# Side-chain replacements in an antibody Fv against a Microbacterium DUF3263 protein

The target, a DUF3263 domain-containing protein from Microbacterium (possibly one domain of it): MPLTDRDRAILDFEAEWRRHAGAKEEAIRADLALSPARYYQLLGRLIDTTEAQEHDPMLVKRLRRVRDERLATQSRHASPR

The starting Fv, with each chain numbered sequentially: VH: QVQLLESGAELARPGASVKLSCKASGYTFTSSFMQWVRQRPGQGLEWIGAILPFSGLIRYSQKFKGKATLTADTSSSTASMQLSSLASEDSAVYYCARLPTLSQYWGQGTSVTVSS VL: DIQMTQSPSSLSASLGGKVTITCKANQDISNLLAWYQHKPGKGPRLLIYYSSNLASGISSRFSGSGSGRDYSFSISNLEPEDAATYYCLQVYNTLRTFGGGTKLEIK

In silico complex, binder last:
């Protein structure tokens, strides 16, 4: 499925905000007119698509790595004793 | 490289309308708000409004509701502002700009002169 | 709408000196505030974003600080080229608001 204009806006925002702490959620509202919850829901769907990878392969690679590290951390904390 | 190229200077009579354009290049046009700002001679910067092309969302400063009408044409990556019912106080330089929270890009400005 | 009260409206200062300009918002804007320089015949130039971060290519003589509703901007070691009008801009929501501006003259 081709990226929508909104999809491209989300990916480009995420690339720009890579290293900036604080106020990202306010900036999502101000720059994209999206709630942070909806932004992350849409972003989460996007990072597994071929179209997003073609649009920004470095961003998608990074976001997939961050997700995988988070899941590995959750697995360790959830391990039974 | 991001560029915002504005249309040329306008001379108009009171009561007329003009349409200013701003052609964007160097980024995905639909991905961020296009902002419009004016400066009257000897006055400060005034935010007029903004349009978000991917959603069609438009915002106006209260002062400019009814004065300014914003549109965007995604096929030509061009944003436009129509100013209606021109009066002498509308003589100013008008800028288009991208003003995201982390950066900014400005057009060169379009001079509008309203005289009888 | 968010209102920005910028002060002073004008000031005059000597070369090599330091000036400070303030902006106060009518609500918390979470550091989503920029500072601009504007000279006649040129477009506005971004100096500071996110209240305290220098924009690309901007001298460290410019600085910004603040939080919540109260923000400050300073220029140290004033140079003749610093004569300009300075504006804060709130970028907290989809509406934008400029402060009223501060005209700086260098003596």
């Amino acid at each position: 499925m081709p990226l929508t204009d909104r999809d491209r806006a989300i990916l480009d925002f995420e690339a720009e905000w890579r290293r900036h702490a604080g106020a990202k959620e306010e900036a999502i509202r101000a720059d994209l007119a999206l709630s942070p919850a909806r932004y992350y829901q849409l972003l989460g769907r996007l990072i597994d698509t071929t179209e997003a990878q073609e649009h920004d392969p470095m961003l998608v690679k990074r976001l997939r790595r961050v997700r995988d590290e988070r899941l590995a951390t959750q697995s360790r904390h959830a391990s039974p004793r | 490289q991001v560029q915002l190229l504005e249309s040329g200077a306008e001379l108009a009579r009171p009561g007329a309308s003009v349409k200013l354009s701003c052609k964007a290049s160097g980024y995905t046009f639909t991905s961020s708000f296009m902002q419009w700002v004016r400066q009257r001679p000897g006055q400060g910067l005034e935010w007029i409004g903004a349009i978000l092309p991917f959603s069609g969302l438009i915002r106006y400063s209260q002062k400019f509701k009814g004065k300014a009408t914003l549109t965007a044409d995604t096929s030509s990556s061009t944003a436009s502002m129509q100013l209606s019912s021109l009066a002498s106080e509308d003589s100013a330089v008008y800028y288009c700009a991208r003003l995201p929270t982390l950066s900014q890009y400005w057009g060169q400005g379009t001079s509008v002169t309203v005289s009888s | 709408d968010i209102q920005m009260t910028q002060s002073p409206s004008s000031l005059s200062a000597s070369l090599g000196g330091k000036v400070t300009i303030t902006c106060k918002a009518n609500q918390d804007i979470s550091n989503l505030l920029a500072w601009y320089q504007h000279k006649p015949g040129k477009g506005p130039r971004l100096l500071i974003y996110y209240s305290s971060n220098l924009a690309s290519g901007i001298s460290s003589r410019f600085s910004g600080s603040g939080s919540g509703r109260d923000y400050s901007f300073s220029i140290s070691n004033l140079e003749p080229e610093d004569a300009a009008t300075y504006y804060c801009l709130q970028v907290y929501n989809t509406l934008r608001t400029f402060g009223g501006g501060t005209k700086l003259e260098i003596k």

The site covered helical stretches of the target from Asp5 to Trp17 and from Glu26 to Leu32, along with loop residues His20 to Ala23 and Ala33. Acidic side chains lay there among alanines and larger nonpolar groups.

All structures and binding changes here came from computation, with nothing measured. Each mutant was compared with the parent sequence, meaning the best design up to that point.

## 1. Heavy Leu52Val, light Ser30His and light Tyr92Val

Per the model, these replacements probably lowered affinity for the target. In the parent sequence, heavy Leu52 (CDR-H2) rested against target Leu32, light Tyr92 (CDR-L3) lay on target Glu26, and light Ser30 (CDR-L1) grazed target Ala23 and Glu26. The valines may have been too short to keep that packing, but the mutant could not be placed reliably on the target.

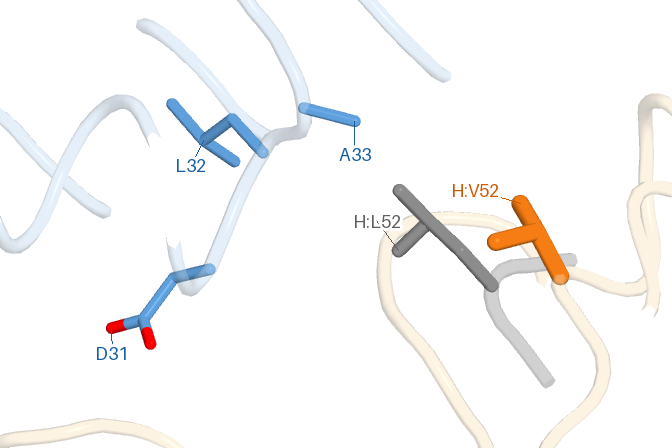
Heavy Leu52Val near target Asp31, Leu32 and Ala33, with the old side chain gray, the new one orange and target residues blue. Throughout, dashed lines are the polar contacts of just the one model drawn; the description keeps to bonds found in a majority of the models.

## 2. Heavy Leu52Thr, light Leu32Phe and light Tyr49Arg

With these replacements, the binder was predicted to hold the target much less firmly. Light Leu32 (CDR-L1) had sat against target Ala23 and Glu26, while framework residue light Tyr49 only brushed target His20. No dependable pose emerged. A polar threonine facing target Leu32, or a bulky ring at light 32, could have been responsible.

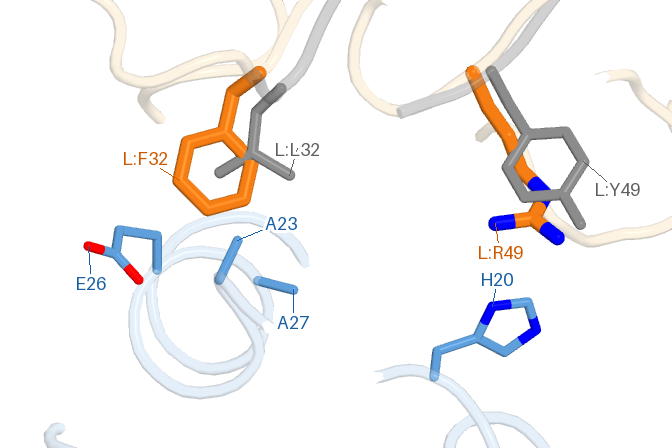
Light Leu32Phe and Tyr49Arg, laid onto the parent pose, near target His20, Ala23, Glu26 and Ala27.

## 3. Light Asn53Arg and Arg96Tyr

The predicted binding outlook for this pair was strongly negative. Light Asn53 (CDR-L2) had made only glancing contact with target His20, but light Arg96 (CDR-L3) had formed a salt bridge with target Asp31. Tyrosine cannot supply that positive charge, which was the likelier problem, although the mutant's pose was too uncertain to check.

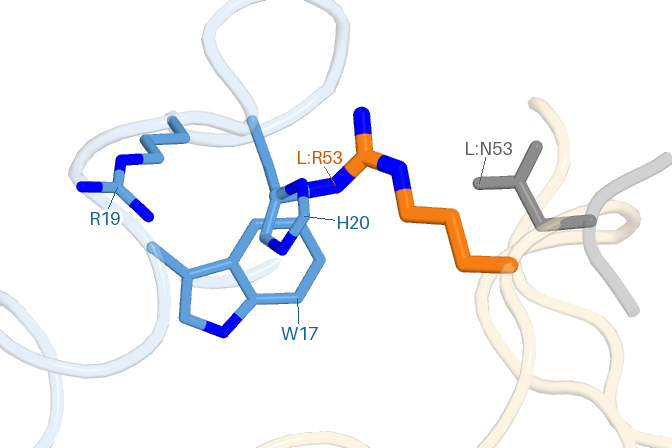
Light Asn53Arg near target Trp17, Arg19 and His20.

## 4. Light Ser30Asp and Leu32Trp

These CDR-L1 replacements probably left the binder binding the target less tightly. Both original residues had faced target Ala23 and Glu26. Aspartate may have repelled the glutamate, and tryptophan may have crowded the leucine's space. Again, there was no trustworthy pose to inspect.

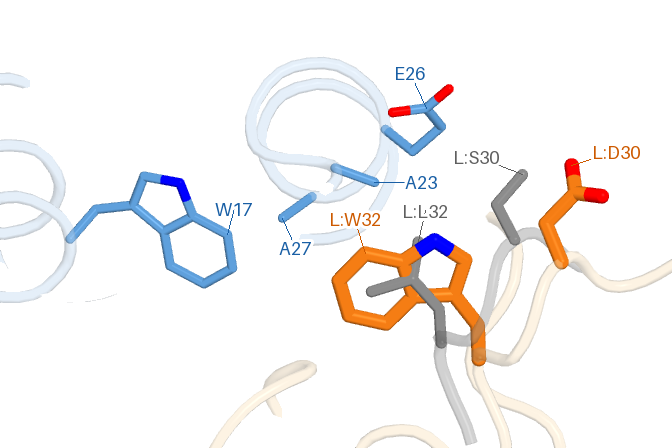
Light Leu32Trp and Ser30Asp near target Trp17, Ala23, Glu26 and Ala27.

## 5. Heavy Phe54Tyr, Thr101Phe and Leu102Met

After these replacements, the binder was expected to bind more loosely. Heavy Phe54 (CDR-H2) had covered target Asp5, Arg6 and Ala9. In CDR-H3, Thr101 had nestled against target Ala27 and Asp31, hydrogen bonding to the latter through side chain and backbone, while Leu102 met target Glu16, Trp17 and His20. A phenyl ring at heavy 101 may have been too large, though the mutant's placement remained unresolved.

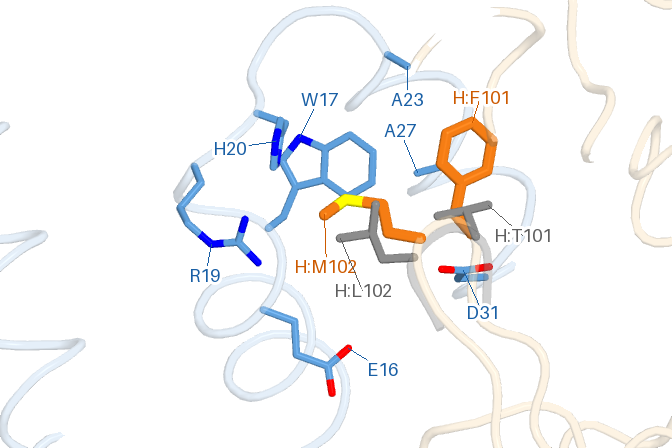
Heavy Thr101Phe and Leu102Met near target Glu16, Trp17, His20, Ala27 and Asp31.

## 6. Heavy Ser103Arg and light Ser30Asn

Per the model, this pair probably did not alter affinity, so the parent sequence was kept. Both serines had been marginal contacts. Heavy Arg103 (CDR-H3) now formed a salt bridge with target Glu16, and light Asn30 hydrogen bonded to target Glu26. Heavy Thr101 traded packing on target Asp31 for target Trp17. The new polar bonds may only have repaid the cost of displacing water.

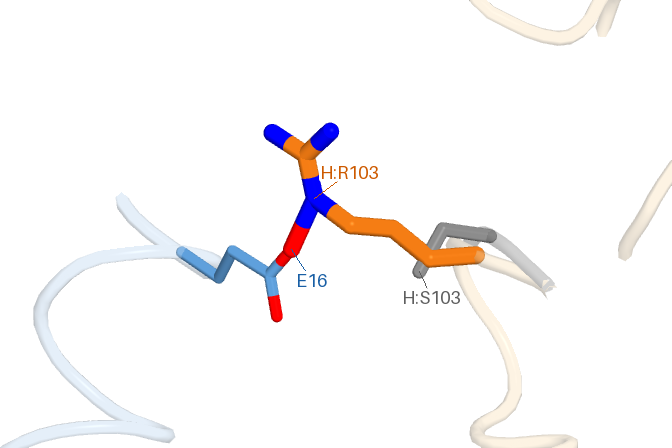
Heavy Ser103Arg beside target Glu16.

## 7. Heavy Pro100Thr and light Asn93Ser

With these replacements, the modelled binder held the target much more firmly, and the mutant became the parent sequence. Heavy Pro100 (CDR-H3) had skimmed target Asp31, and threonine skimmed both that residue and target Glu16. Light Asn93 (CDR-L3) had brushed target Ala30, whereas serine made no lasting contact.

Such faint contacts did not explain the gain. Removing proline frees a backbone NH and relaxes a constraint, which may have helped CDR-H3 settle, but neither replacement was tested alone.

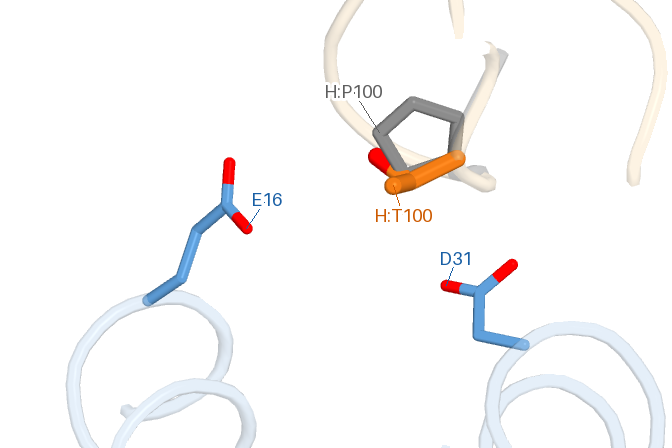
Heavy Pro100Thr near target Glu16 and Asp31.

## 8. Heavy Leu52Asp and Leu57Val

The computed binding outlook for this CDR-H2 pair was strongly negative. Heavy Asp52 lost the leucine's contact with target Leu32, and heavy Val57 lost a faint one with target Ala33. Heavy Phe33 also came off target Asp31, and heavy Phe54 off target Asp5 and Ala9, despite some new packing elsewhere. A carboxylate was plausibly a poor match for a nonpolar patch beside an acid.

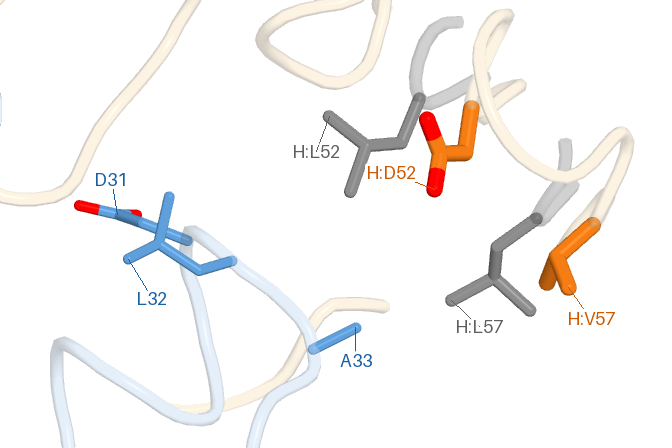
Heavy Leu52Asp and Leu57Val near target Asp31, Leu32 and Ala33.

## 9. Heavy Thr30Leu, Phe33Lys and Phe54His

In the prediction, these replacements left the binder binding far less tightly. In CDR-H1, Leu30 still touched target Asp5 but lacked the threonine's hydrogen bond, and Lys33 exchanged packing on target Asp31 for a hydrogen bond to the target Ala30 backbone. Heavy His54 kept only target Arg6, giving up Asp5, Ala9 and Leu32. One new hydrogen bond apparently could not offset these losses.

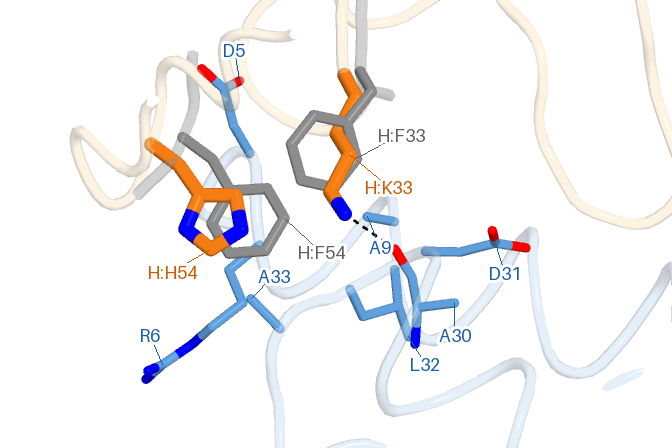
Heavy Phe54His and Phe33Lys near target Asp5, Arg6, Ala9, Ala30, Asp31 and Leu32.

## 10. Heavy Phe33Arg and light Tyr92Asn

After this pair, the binder likely bound much more loosely in the model. Heavy Arg33 lay against target Asp31 as phenylalanine had, yet formed no salt bridge. Light Asn92 only grazed target Glu26 and Ala30, where tyrosine had rested firmly on the glutamate. Losing the flat aromatic surfaces may have been the cost, with no charge pairing in return.

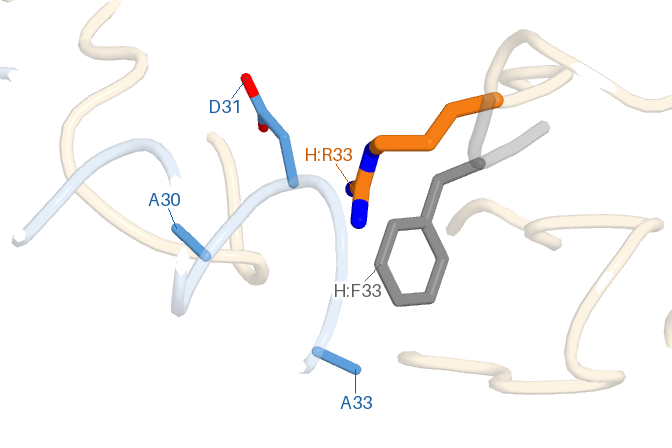
Heavy Phe33Arg near target Ala30, Asp31 and Ala33.

## 11. Light Leu32Tyr and Tyr92Met

Per the model, these replacements probably lowered affinity. Light Tyr32 kept the leucine's contacts, added target Trp17 and Ala27, and hydrogen bonded to the backbone of target Ala23 and Ala27. However, light Tyr50 (CDR-L2) lost its hydrogen bond to the target Ala23 backbone, and light Met92 scarcely reached target Glu26 and Ala30. The larger residue may have gained contacts at a neighbor's expense, or the ring at light 92 may have been missed.

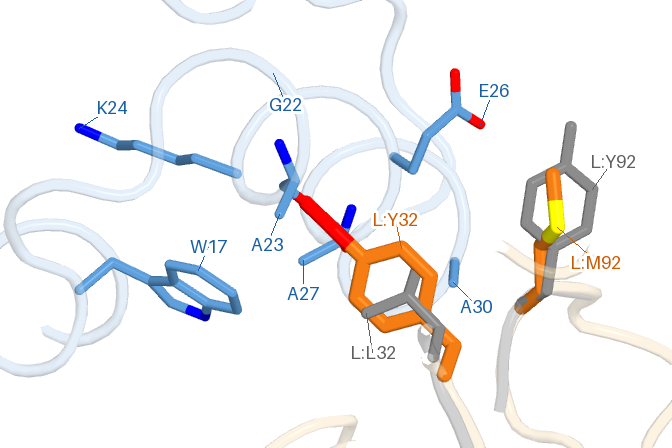
Light Leu32Tyr and Tyr92Met near target Trp17, Ala23, Glu26, Ala27 and Ala30.

## 12. Heavy Phe54Trp and light Ser30Arg

With this pair, the binder was predicted to hold the target about as firmly, and the parent sequence stayed. Heavy Trp54 kept target Arg6 and reached Leu34, but left Asp5, Ala9 and Leu32. Light Arg30 added a salt bridge to the serine's packing on target Glu26. Heavy Phe33 picked up target Ala33, while heavy Leu52 slipped off target Leu32. Gains and losses may have cancelled.

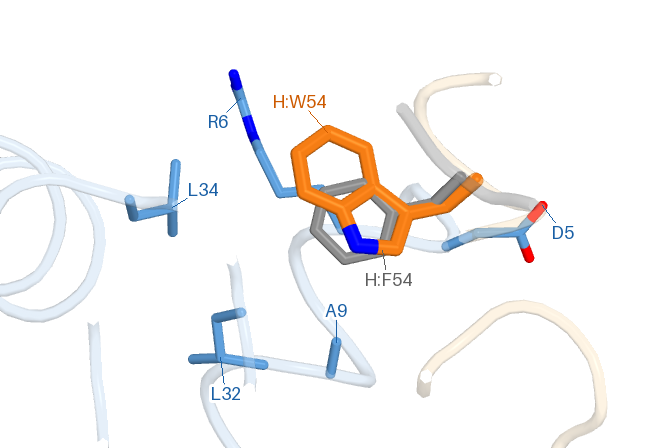
Heavy Phe54Trp near target Asp5, Arg6, Ala9, Leu32 and Leu34.

## 13. Heavy Leu52Phe and Phe54Pro

The modelled binding outlook for these replacements was negative. Heavy Phe52 kept target Leu32 and extended to Ala33, but heavy Pro54 held none of the former ring's contacts. Heavy Phe33 gained target Ala33 and light Leu32 gained target Trp17, apparently without compensating. Proline has little reach and may also have distorted CDR-H2.

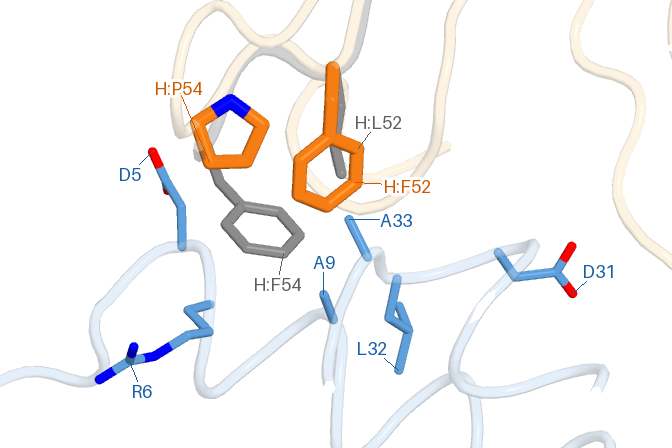
Heavy Leu52Phe and Phe54Pro near target Asp5, Arg6, Ala9, Leu32 and Ala33.

## 14. Heavy Leu52Pro, Phe54Ile and Leu57Trp

These replacements probably left the modelled binder binding less tightly. Unlike the leucines, heavy Pro52 and Trp57 had no consistent target contact. Heavy Ile54 retained target Asp5 and Arg6 but not Ala9 or Leu32, and heavy Ser103 lost a hydrogen bond to target Glu16. Although heavy Phe33 gained target Ala33, CDR-H2 no longer covered target Leu32, a plausible cause.

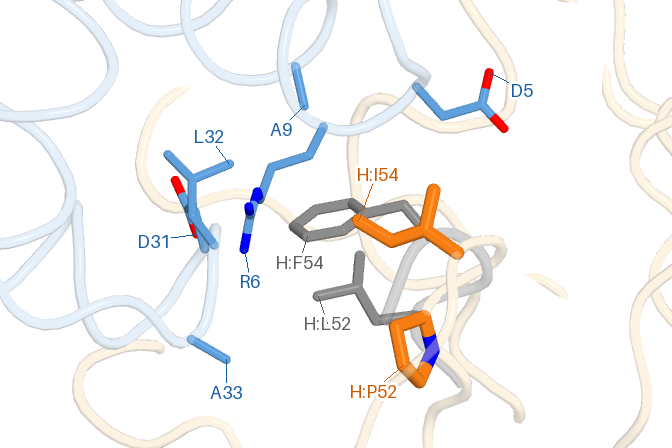
Heavy Phe54Ile and Leu52Pro near target Asp5, Arg6, Ala9 and Leu32.

## 15. Heavy Leu52Val and Leu102Ile

After this pair, the binder was expected to bind far more loosely. Heavy Val52 fell short of target Leu32, while heavy Ile102 still met target Glu16, Trp17 and His20. Across the interface, light Leu32 came off target Ala23, light Tyr92 came off target Glu26, and light Tyr50 lost its hydrogen bond to the target Ala21 backbone. Branching closer to the backbone may have shifted the whole Fv, so even conservative replacements were not necessarily safe.

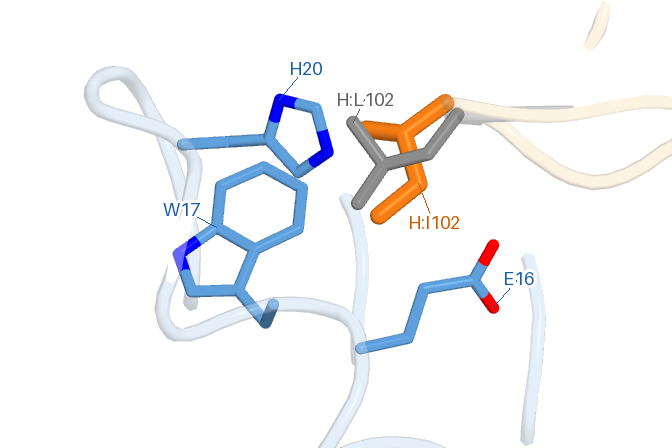
Heavy Leu102Ile near target Glu16, Trp17 and His20.

## 16. Heavy Thr30Ser, Ser32Tyr and Leu57Val

Per the model, these replacements probably boosted affinity, and the mutant became the parent sequence. Heavy Ser30 preserved the threonine's packing and hydrogen bond with target Asp5. Heavy Tyr32 (CDR-H1) just reached target Asp12, where serine had made no regular contact, and heavy Val57 brushed target Ala33 as leucine had.

Nearby, heavy Ser31 gained a hydrogen bond to the target Asp5 backbone and heavy Phe33 gained target Ala33. Light Leu32 also reached target Trp17, though heavy Phe54 left target Leu32. The benefit may have come from better seating of CDR-H1. Leu57Val had also appeared in mutant 8, so it did not rule out a gain, but its own effect remained unknown.

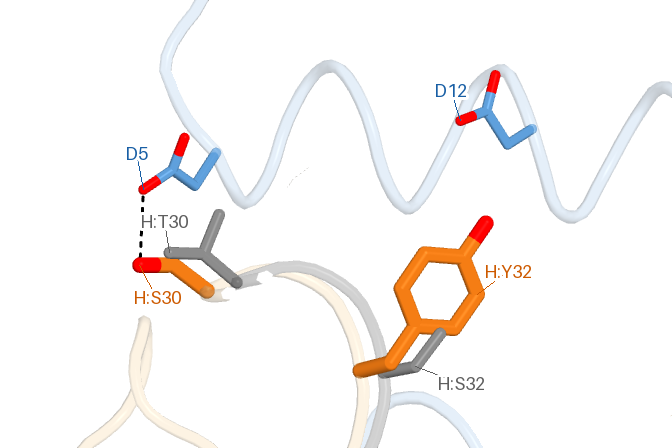
Heavy Thr30Ser and Ser32Tyr near target Asp5 and Asp12.

## 17. Heavy Ser31Thr, heavy Thr101Ala and light Thr94Ala

With these replacements, the binder was computed to hold the target about as firmly, and they were not carried forward. Heavy Thr31 touched target Asp5 and Ala9 without the serine's hydrogen bond. Heavy Ala101 lost the hydroxyl's bonds to target Trp17 and Asp31 and the packing on Ala27 and Asp31, but leaned on Trp17 and kept its own backbone bond to Asp31. Light Ala94 (CDR-L3) still met target Ala30.

Light Ser30 and Leu32 left target Glu26, and light Tyr50 left target Trp17. The contacts did not explain why so much loss was tolerated, though they suggested that the hydroxyl at heavy 101 was dispensable.

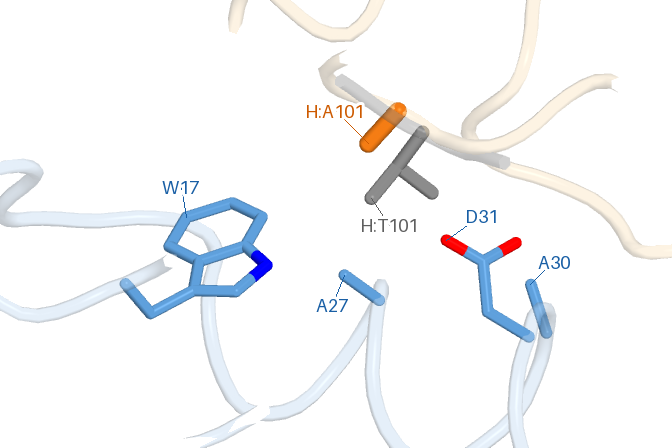
Heavy Thr101Ala near target Trp17, Ala27, Ala30 and Asp31.

## What the predictions favored

The best design overall was mutant 16, carrying heavy Thr30Ser, Ser32Tyr, Leu57Val and Pro100Thr with light Asn93Ser. It was predicted to bind much better than the start, with moderate confidence in its interface.

Its sequence: VH: QVQLLESGAELARPGASVKLSCKASGYTFSSYFMQWVRQRPGQGLEWIGAILPFSGVIRYSQKFKGKATLTADTSSSTASMQLSSLASEDSAVYYCARLTTLSQYWGQGTSVTVSS VL: DIQMTQSPSSLSASLGGKVTITCKANQDISNLLAWYQHKPGKGPRLLIYYSSNLASGISSRFSGSGSGRDYSFSISNLEPEDAATYYCLQVYSTLRTFGGGTKLEIK

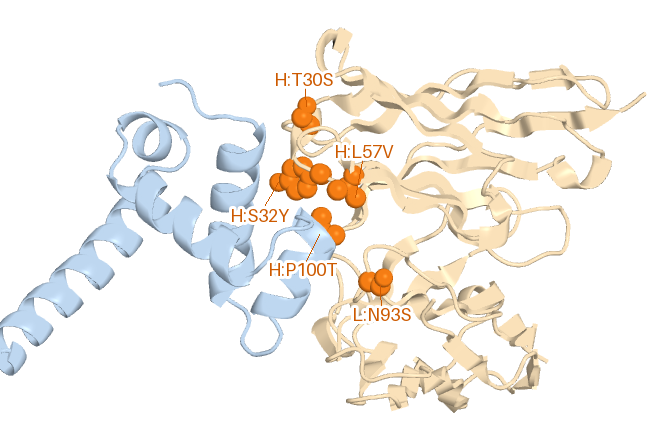
The whole final complex, with the target pale blue, the binder pale orange and side chains that differ from the start as orange spheres.

Because replacements always came in groups, the preferences for individual positions were inferences. Around target Asp31, the predictions favored a positive charge at light 96, an aromatic ring at heavy 33, and a small residue at heavy 101 with its backbone hydrogen bond intact. Target Asp5 suited small hydroxyl-bearing residues at heavy 30 and 31, and target Arg6 suited a large nonpolar ring at heavy 54.

Leucine was preferred at heavy 52 against target Leu32, at heavy 102 against target Glu16, Trp17 and His20, and at light 32 against target Trp17, Ala23 and Glu26. Tyrosine at light 92 covered target Glu26, while light Tyr50, never varied, bonded to the backbone of the target loop. The large predicted gain came with threonine at heavy 100 and serine at light 93, both at the margins of contact.

The predictions argued against short or polar residues at heavy 52, basic residues at heavy 33, aromatics at light 32, and losing the ring at light 92. Mutants with extra salt bridges to target Glu16 or Glu26 showed no net predicted gain, so preserving the existing packing looked more useful than adding charge.